Substitutions in a nanobody against coiled-coil-helix-coiled-coil-helix domain-containing protein 7

A tryptophan on a helix was the most distinctive residue of the site, which also included a glutamate and a mix of nonpolar and polar side chains near the C-terminus. The target was coiled-coil-helix-coiled-coil-helix domain-containing protein 7 from Opiinae, possibly just one domain of it, and the binder was a nanobody. All structures and binding effects here were computed, not measured.

Target sequence: MAKNKSEIETVRQEAILKNPCFEESEGTRKCLEKNVYDRKPCFLYFENFKRCKQFWNIVKWTRRSEGIEPELPPPDERKKIKAEFMQKLHGQ

Starting nanobody: QVQLQESGGGSVQAGGSLRLSCVASGSTSGIKRTDWYRQAPGKQRELVAGIWSGGSTTYGDFVKGRFTISRDNAKNTVYLQMDSLKPEDTAVYYCAAIVVNPDLTLSRYWGHGTQVTVSS

Numbering runs sequentially along each chain rather than by an antibody scheme. Every round altered the nanobody of the working design, the best one so far.

Round 1 substituted R to F at position 108 in CDR3, where arginine lay against target W61 and hydrogen-bonded to S65. The modelled interface was far worse than the working design's. No reliable pose emerged; phenylalanine may have suited this partly polar spot less than a flexible, charged side chain.

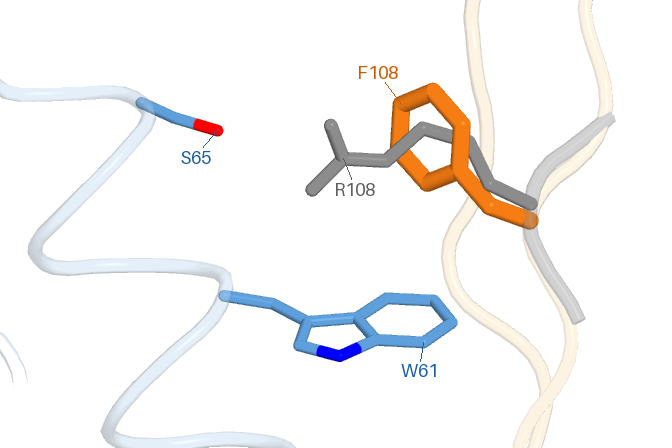
R to F at position 108, overlaid on the earlier pose by target W61 and S65, with the old side chain gray, the new orange and the target blue. Throughout, dashed lines are the polar contacts of just the one model drawn; some don't hold up in repeat predictions, and the text doesn't count them.

Round 2 combined R to I at position 33 (CDR1), S to D at 56 (CDR2) and R to H at 108. R33 had formed a salt bridge with target E66, S56 grazed K88, and R108 met W61 and S65. Following these substitutions, predicted binding was far worse. The pose was uncertain, but isoleucine's inability to form the salt bridge was one plausible cause.

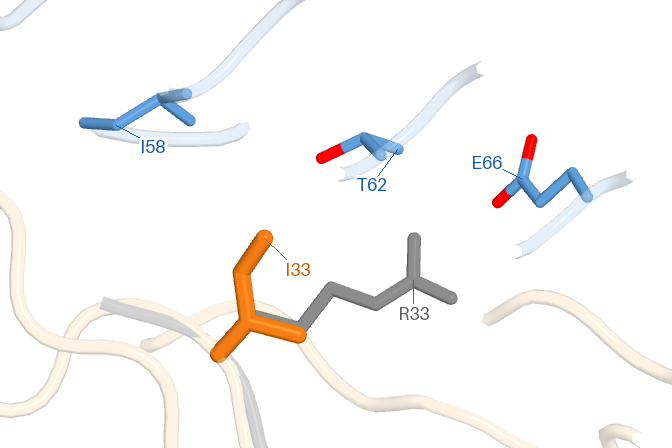
R to I at position 33, overlaid on the earlier pose by target I58, T62 and E66.

Round 3 tried S to G at position 53, G to L at 55 and L to Y at 104. S53 had hydrogen-bonded to the target's L89 backbone, G55 brushed K88, and L104 touched K50 and R51. In terms of predicted binding, this was neither a gain nor a loss, and the working design stayed. Y104 reached target R51, Q54, F55, I58 and H90, hydrogen-bonding to the last, while G53 lost the backbone bond. The effects may have cancelled.

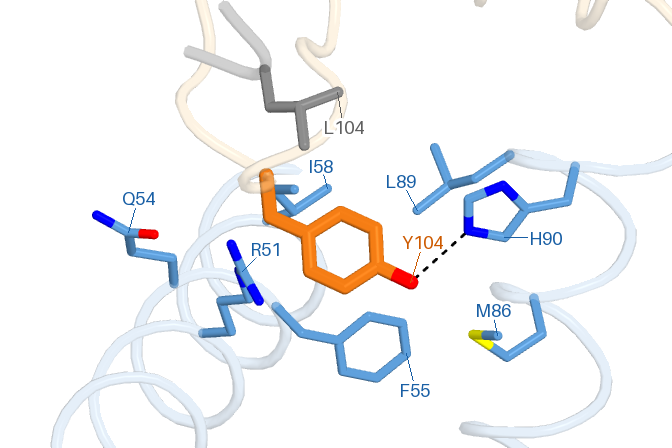
L to Y at position 104, in the new pose by target R51, F55, I58 and H90.

Round 4 brought S to W at position 53, T to N at 58 and V to H at 100. These positions had respectively bonded to the target's L89 backbone, skimmed E66 and touched Q54. With these adopted, the target was expected to be held more weakly. Without a dependable pose, crowding by tryptophan was only a guess.

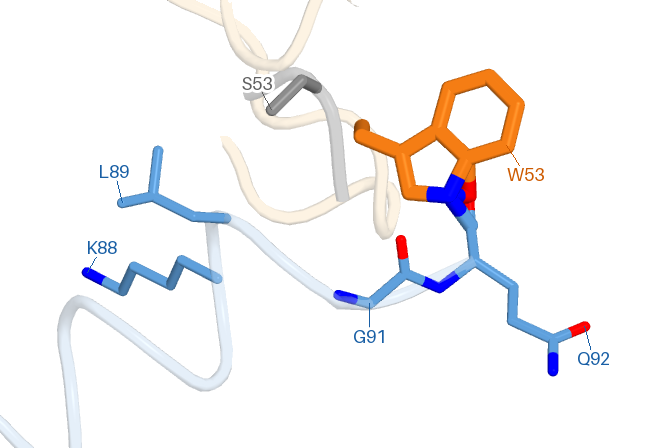
S to W at position 53, near target K88, L89 and G91.

Round 5 substituted T to H at position 58 in CDR2, where threonine scarcely reached target E66. The variant's predicted affinity came out ahead, and it became the working design. Histidine rested against E66, probably because its larger polar ring spanned a gap that threonine could not.

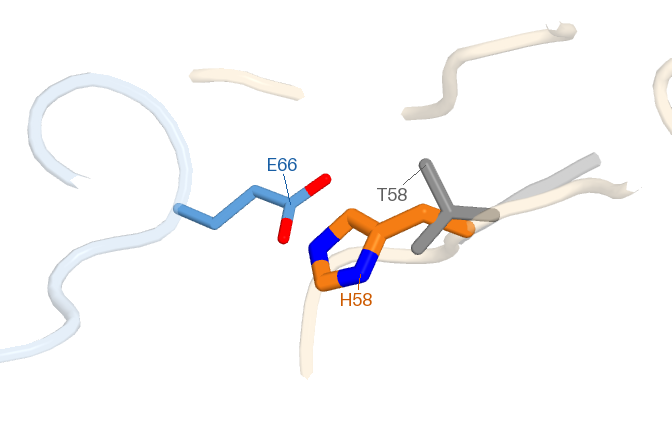
T to H at position 58, beside target E66.

Round 6 combined H to G at position 58, L to M at 104 and L to V at 106. H58 had contacted target E66; L104 met K50, R51 and Q54; and L106 covered Q54, N57, I58 and W61. The computed interface was far worse. G58 made no lasting contact, M104 shifted to target H90 and V106 kept only I58, suggesting too little surface was covered.

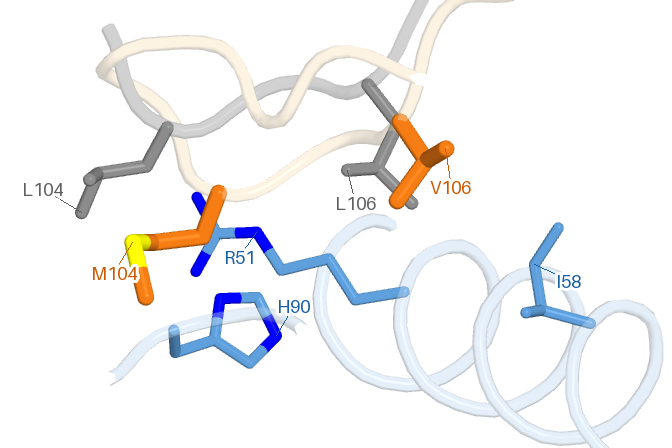
L to V at position 106 and L to M at 104, in the new pose by target R51, I58 and H90.

Round 7 made only H to G at position 58, the residue against target E66. Following this substitution, predicted binding was far worse. Glycine hardly reached E66, and contacts elsewhere vanished, including framework Y37's hydrogen bond to target S65. The histidine apparently steadied the wider interface.

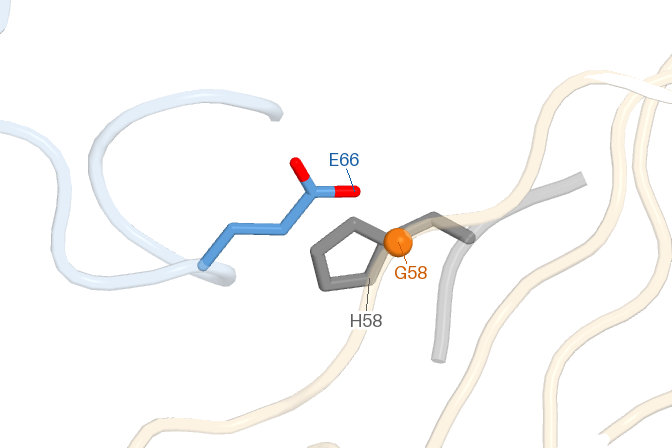
H to G at position 58, beside target E66.

Round 8 tried G to S at position 54, S to R at 56 and R to G at 108. G54 had shared a backbone hydrogen bond with target K88, S56 grazed that lysine, and R108 lay on W61. In modelled binding, this was a large step backward. No trustworthy pose resulted; charge repulsion near K88 or lost cover on W61 could have contributed.

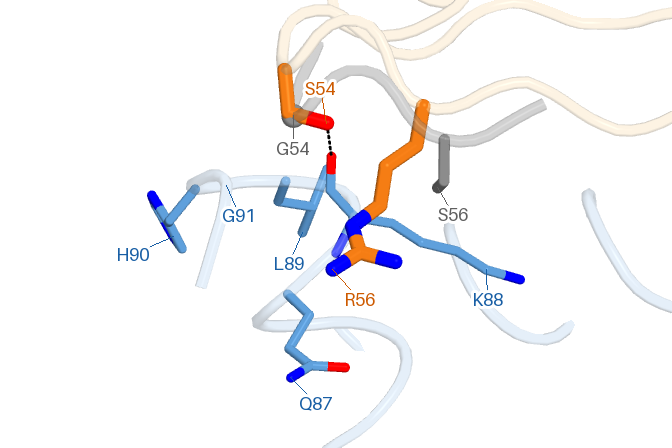
G to S at position 54 and S to R at 56, near target Q87, K88 and L89.

Round 9 brought G to Q at position 54, S to G at 56 and L to N at 106. The first two had met target K88, while L106 spanned Q54, N57, I58 and W61. With these adopted, the target was expected to be held far more weakly. The model settled on no clear pose, leaving the cause unresolved.

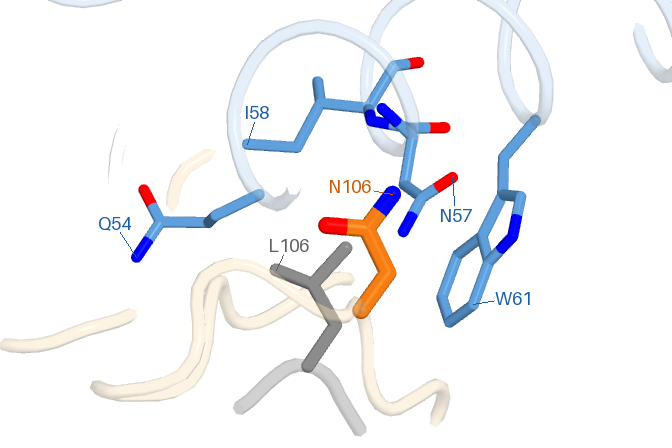
L to N at position 106, overlaid on the earlier pose by target Q54, N57, I58 and W61.

Round 10 combined T to V at position 28, G to Q at 54 and L to Y at 104. T28 had no regular contact, G54 bonded to the target's K88 backbone, and L104 met K50, R51 and Q54. Predicted affinity came out ahead, and all three were carried forward. V28 stayed off the target, the new glutamine lay against K88 and G91, and Y104 touched R51, Q54, F55, I58, L89 and H90, hydrogen-bonding to H90. Nanobody K32 also gained a bond to the target's L89 backbone. Broader coverage probably helped, though no single substitution could yet be credited.

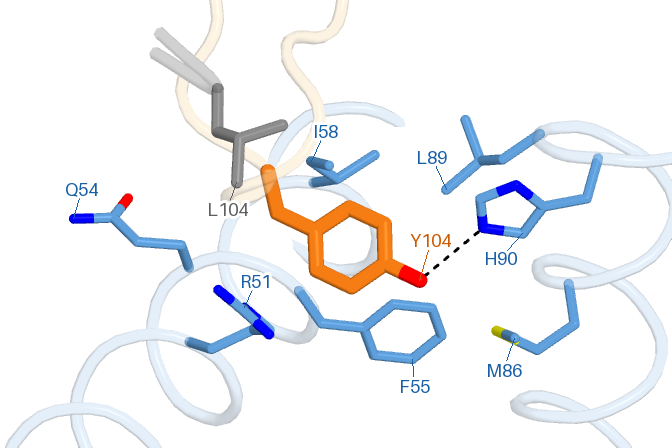
L to Y at position 104, in the new pose by target R51, F55, I58, L89 and H90.

Round 11 substituted Y to L at position 104, where tyrosine stretched from target R51 to H90. The modelled interface was worse. Leucine retained target R51, Q54 and F55 but lost I58, L89 and H90. This isolated the tyrosine's contribution, which likely came from bridging two helical stretches.

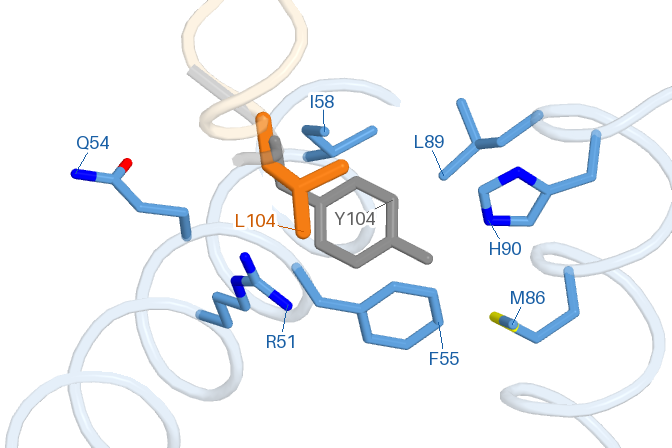
Y to L at position 104, among target R51, F55, I58, L89 and H90.

Round 12 tried K to H at position 32, D to N at 35 and Q to H at 54. K32 had touched target L89 and bonded to its backbone, D35 skimmed W61, and the glutamine met K88 and G91. Following these substitutions, predicted binding was far worse. The pose was unreliable, so a disturbed grip on the target's C-terminal stretch remained conjecture.

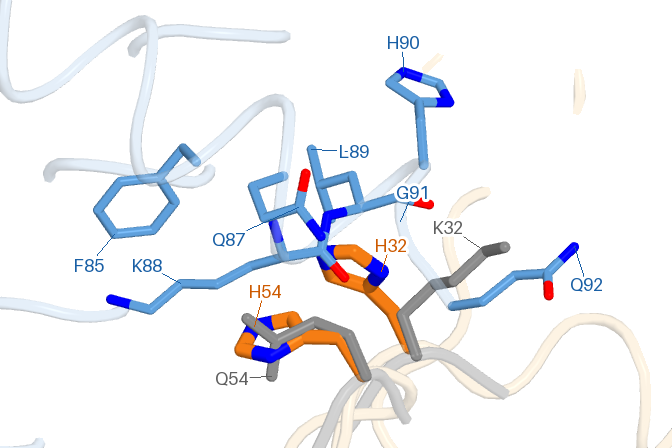
Q to H at position 54 and K to H at 32, overlaid on the earlier pose by target K88, L89 and G91.

Round 13 substituted R to Y at position 108, still against target W61. In terms of computed binding, this was a large step backward. Tyrosine both touched W61 and hydrogen-bonded to it, while nanobody T105 lost target Q54. These contacts explained little; arginine's charge, which can favor lying against an aromatic ring, may have mattered.

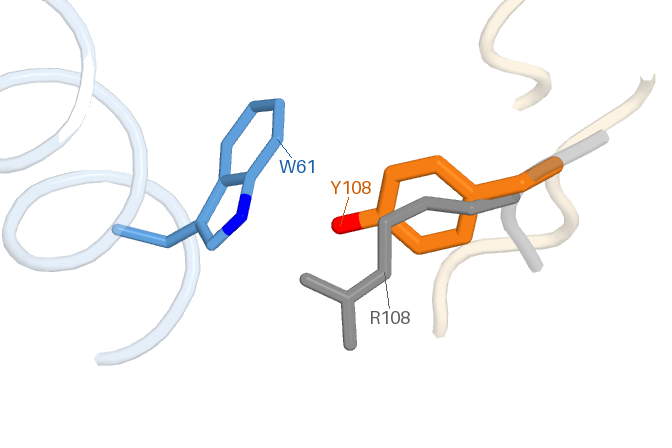
R to Y at position 108, beside target W61.

Round 14 brought W to F at position 52, Q to S at 54 and R to A at 108. W52 had contacted target T62, F85 and K88; the glutamine, K88 and G91; and R108, W61. With these adopted, the target was expected to be held more weakly. F52 and A108 kept those partners, and S54 bonded to the target's Q87 and K88 backbone, but nanobody K32 and V100 lost L89. The new bonds apparently could not offset that loss and the smaller side chains.

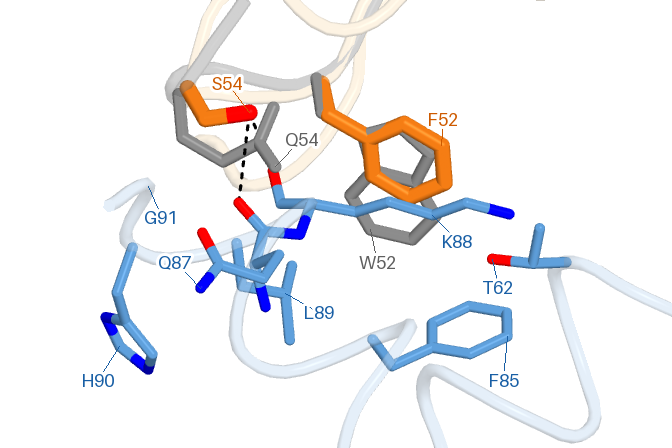
Q to S at position 54 and W to F at 52, in the new pose by target T62, F85, Q87 and K88.

Round 15 combined I to V at position 98, D to H at 103 and L to I at 106. I98 had touched target W61, D103 brushed R51 and Q54, and L106 met I58. Predicted affinity came out behind. V98 moved to I58, I106 stayed on it, and H103's backbone bonded to R51. Despite added framework contacts, nanobody K32, W52 and Q54 each lost an interaction, perhaps reflecting a shifted fit.

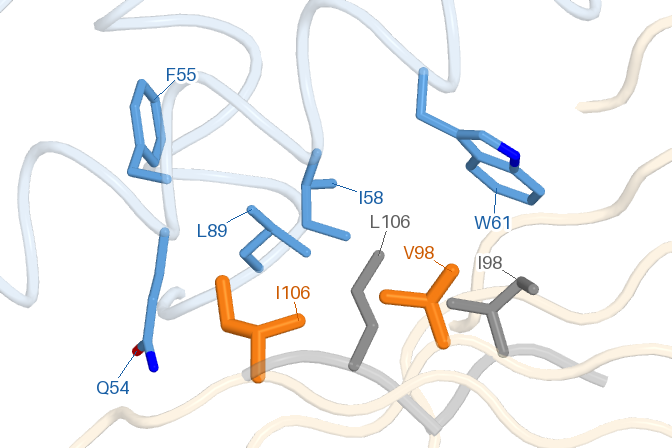
L to I at position 106 and I to V at 98, near target Q54, I58 and W61.

Round 16 substituted S to P at position 56, where serine only grazed target K88. The computed interface was worse. Proline made no consistent contact, nanobody W52 lost target T62, and T105 lost target Q54. Proline's constrained backbone may have reshaped CDR2.

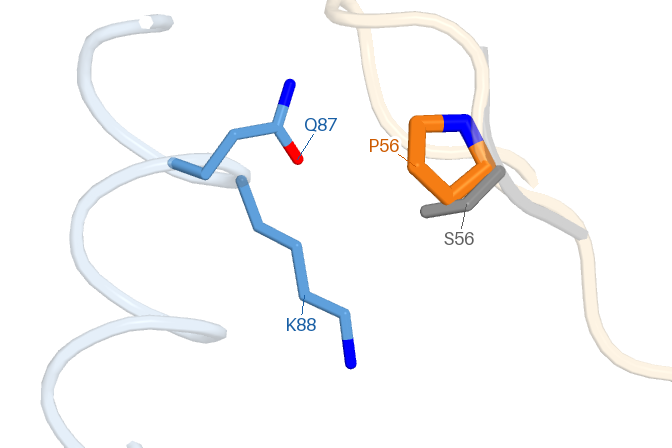
S to P at position 56, near target Q87 and K88.

Round 17 tried K to N at position 32, Y to F at 104 and T to I at 105. K32 had held target L89, Y104 reached from R51 to H90, and T105 touched Q54. Following these substitutions, predicted binding was far worse. N32 preserved the L89 contacts, F104 gained M86 but lost I58 and H90, and I105 hardly met Q54. The missing tyrosine hydroxyl was a likely contributor, which a new salt bridge from nanobody D103 to target R51 did not offset.

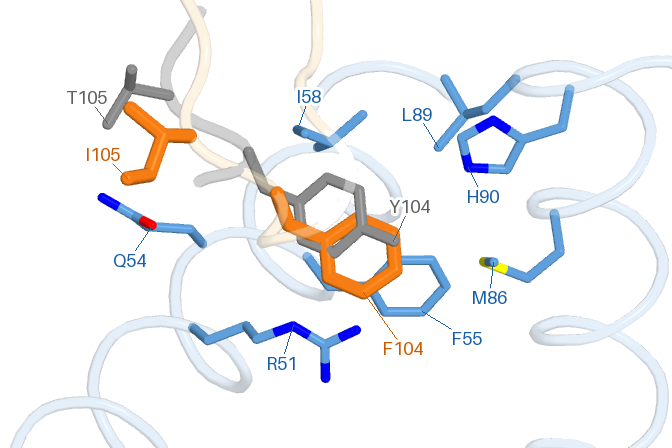
Y to F at position 104 and T to I at 105, near target Q54, I58, M86 and H90.

Round 18 brought R to H at position 33, W to F at 52 and S to G at 53. R33 had paired with target E66, W52 lay against T62, F85 and K88, and S53 skimmed K88. In modelled binding, this was a large step backward. No convincing pose emerged; histidine, shorter and mostly uncharged, would probably replace the salt bridge poorly.

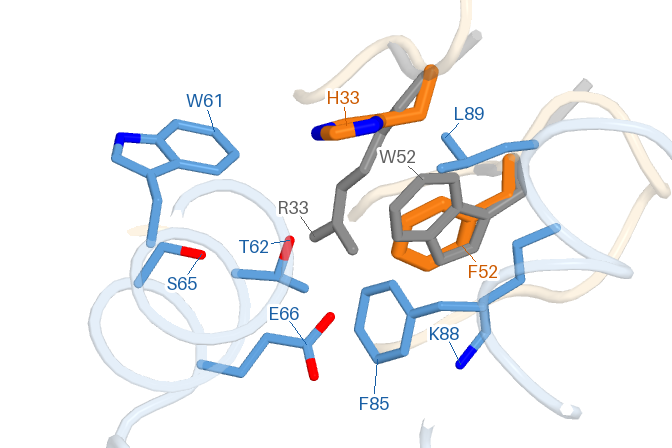
W to F at position 52 and R to H at 33, overlaid on the earlier pose by target T62, E66, F85 and K88.

Round 19 combined I to L at position 98, L to N at 106 and S to A at 107. I98 had touched target W61, L106 met I58, and S107 had no regular partner. With these adopted, the target was expected to be held more tightly, and all three were kept. L98 only brushed I58 and A107 stayed clear, while N106 retained I58 and hydrogen-bonded to target Q54. That amide pairing may have helped, although N106 was never tested alone and had also appeared in round 9's much poorer combination.

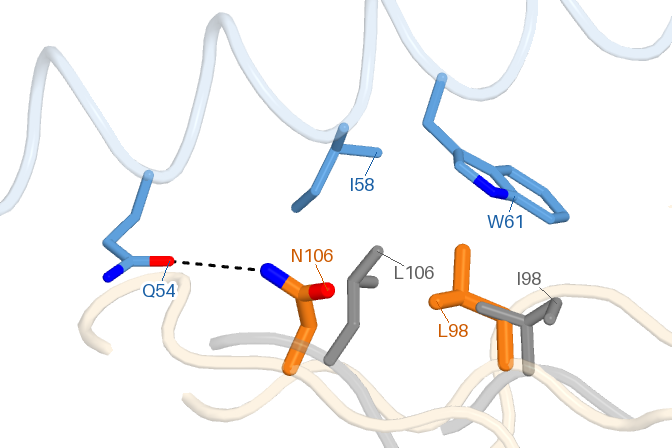
L to N at position 106 and I to L at 98, near target Q54, I58 and W61.

This design was the best overall, with a confidently modelled interface and predicted binding far better than at the start. It retained the substitutions from rounds 5, 10 and 19.

Final nanobody: QVQLQESGGGSVQAGGSLRLSCVASGSVSGIKRTDWYRQAPGKQRELVAGIWSQGSTHYGDFVKGRFTISRDNAKNTVYLQMDSLKPEDTAVYYCAALVVNPDYTNARYWGHGTQVTVSS

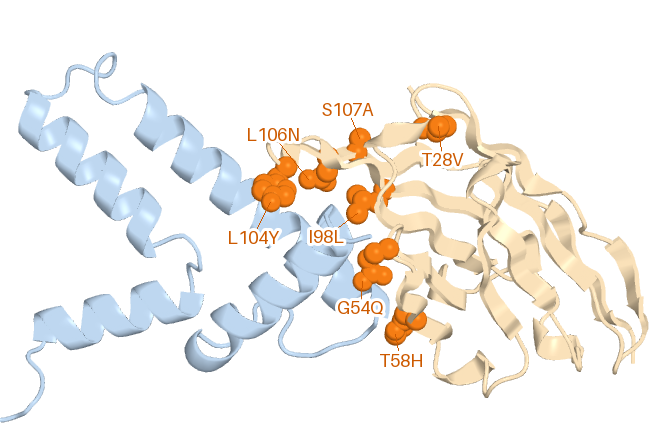
The whole final complex, with the target pale blue, the nanobody pale orange and side chains that differ from the start as orange spheres.

The predictions favored three nanobody residues with support from single substitutions: histidine at 58 against target E66, arginine at 108 against W61, and tyrosine at 104, spanning R51, F55, I58 and L89 with a hydrogen bond to H90. Less directly, they favored a long positive side chain at 33 for target E66, a large aromatic at 52 over T62 and F85, lysine at 32 for the L89 backbone, glutamine at 54 along K88 and G91, and a small amide at 106 for target Q54. They disfavored glycine at 58, aromatic replacements at 108, proline at 56, and leucine in place of the tyrosine at 104.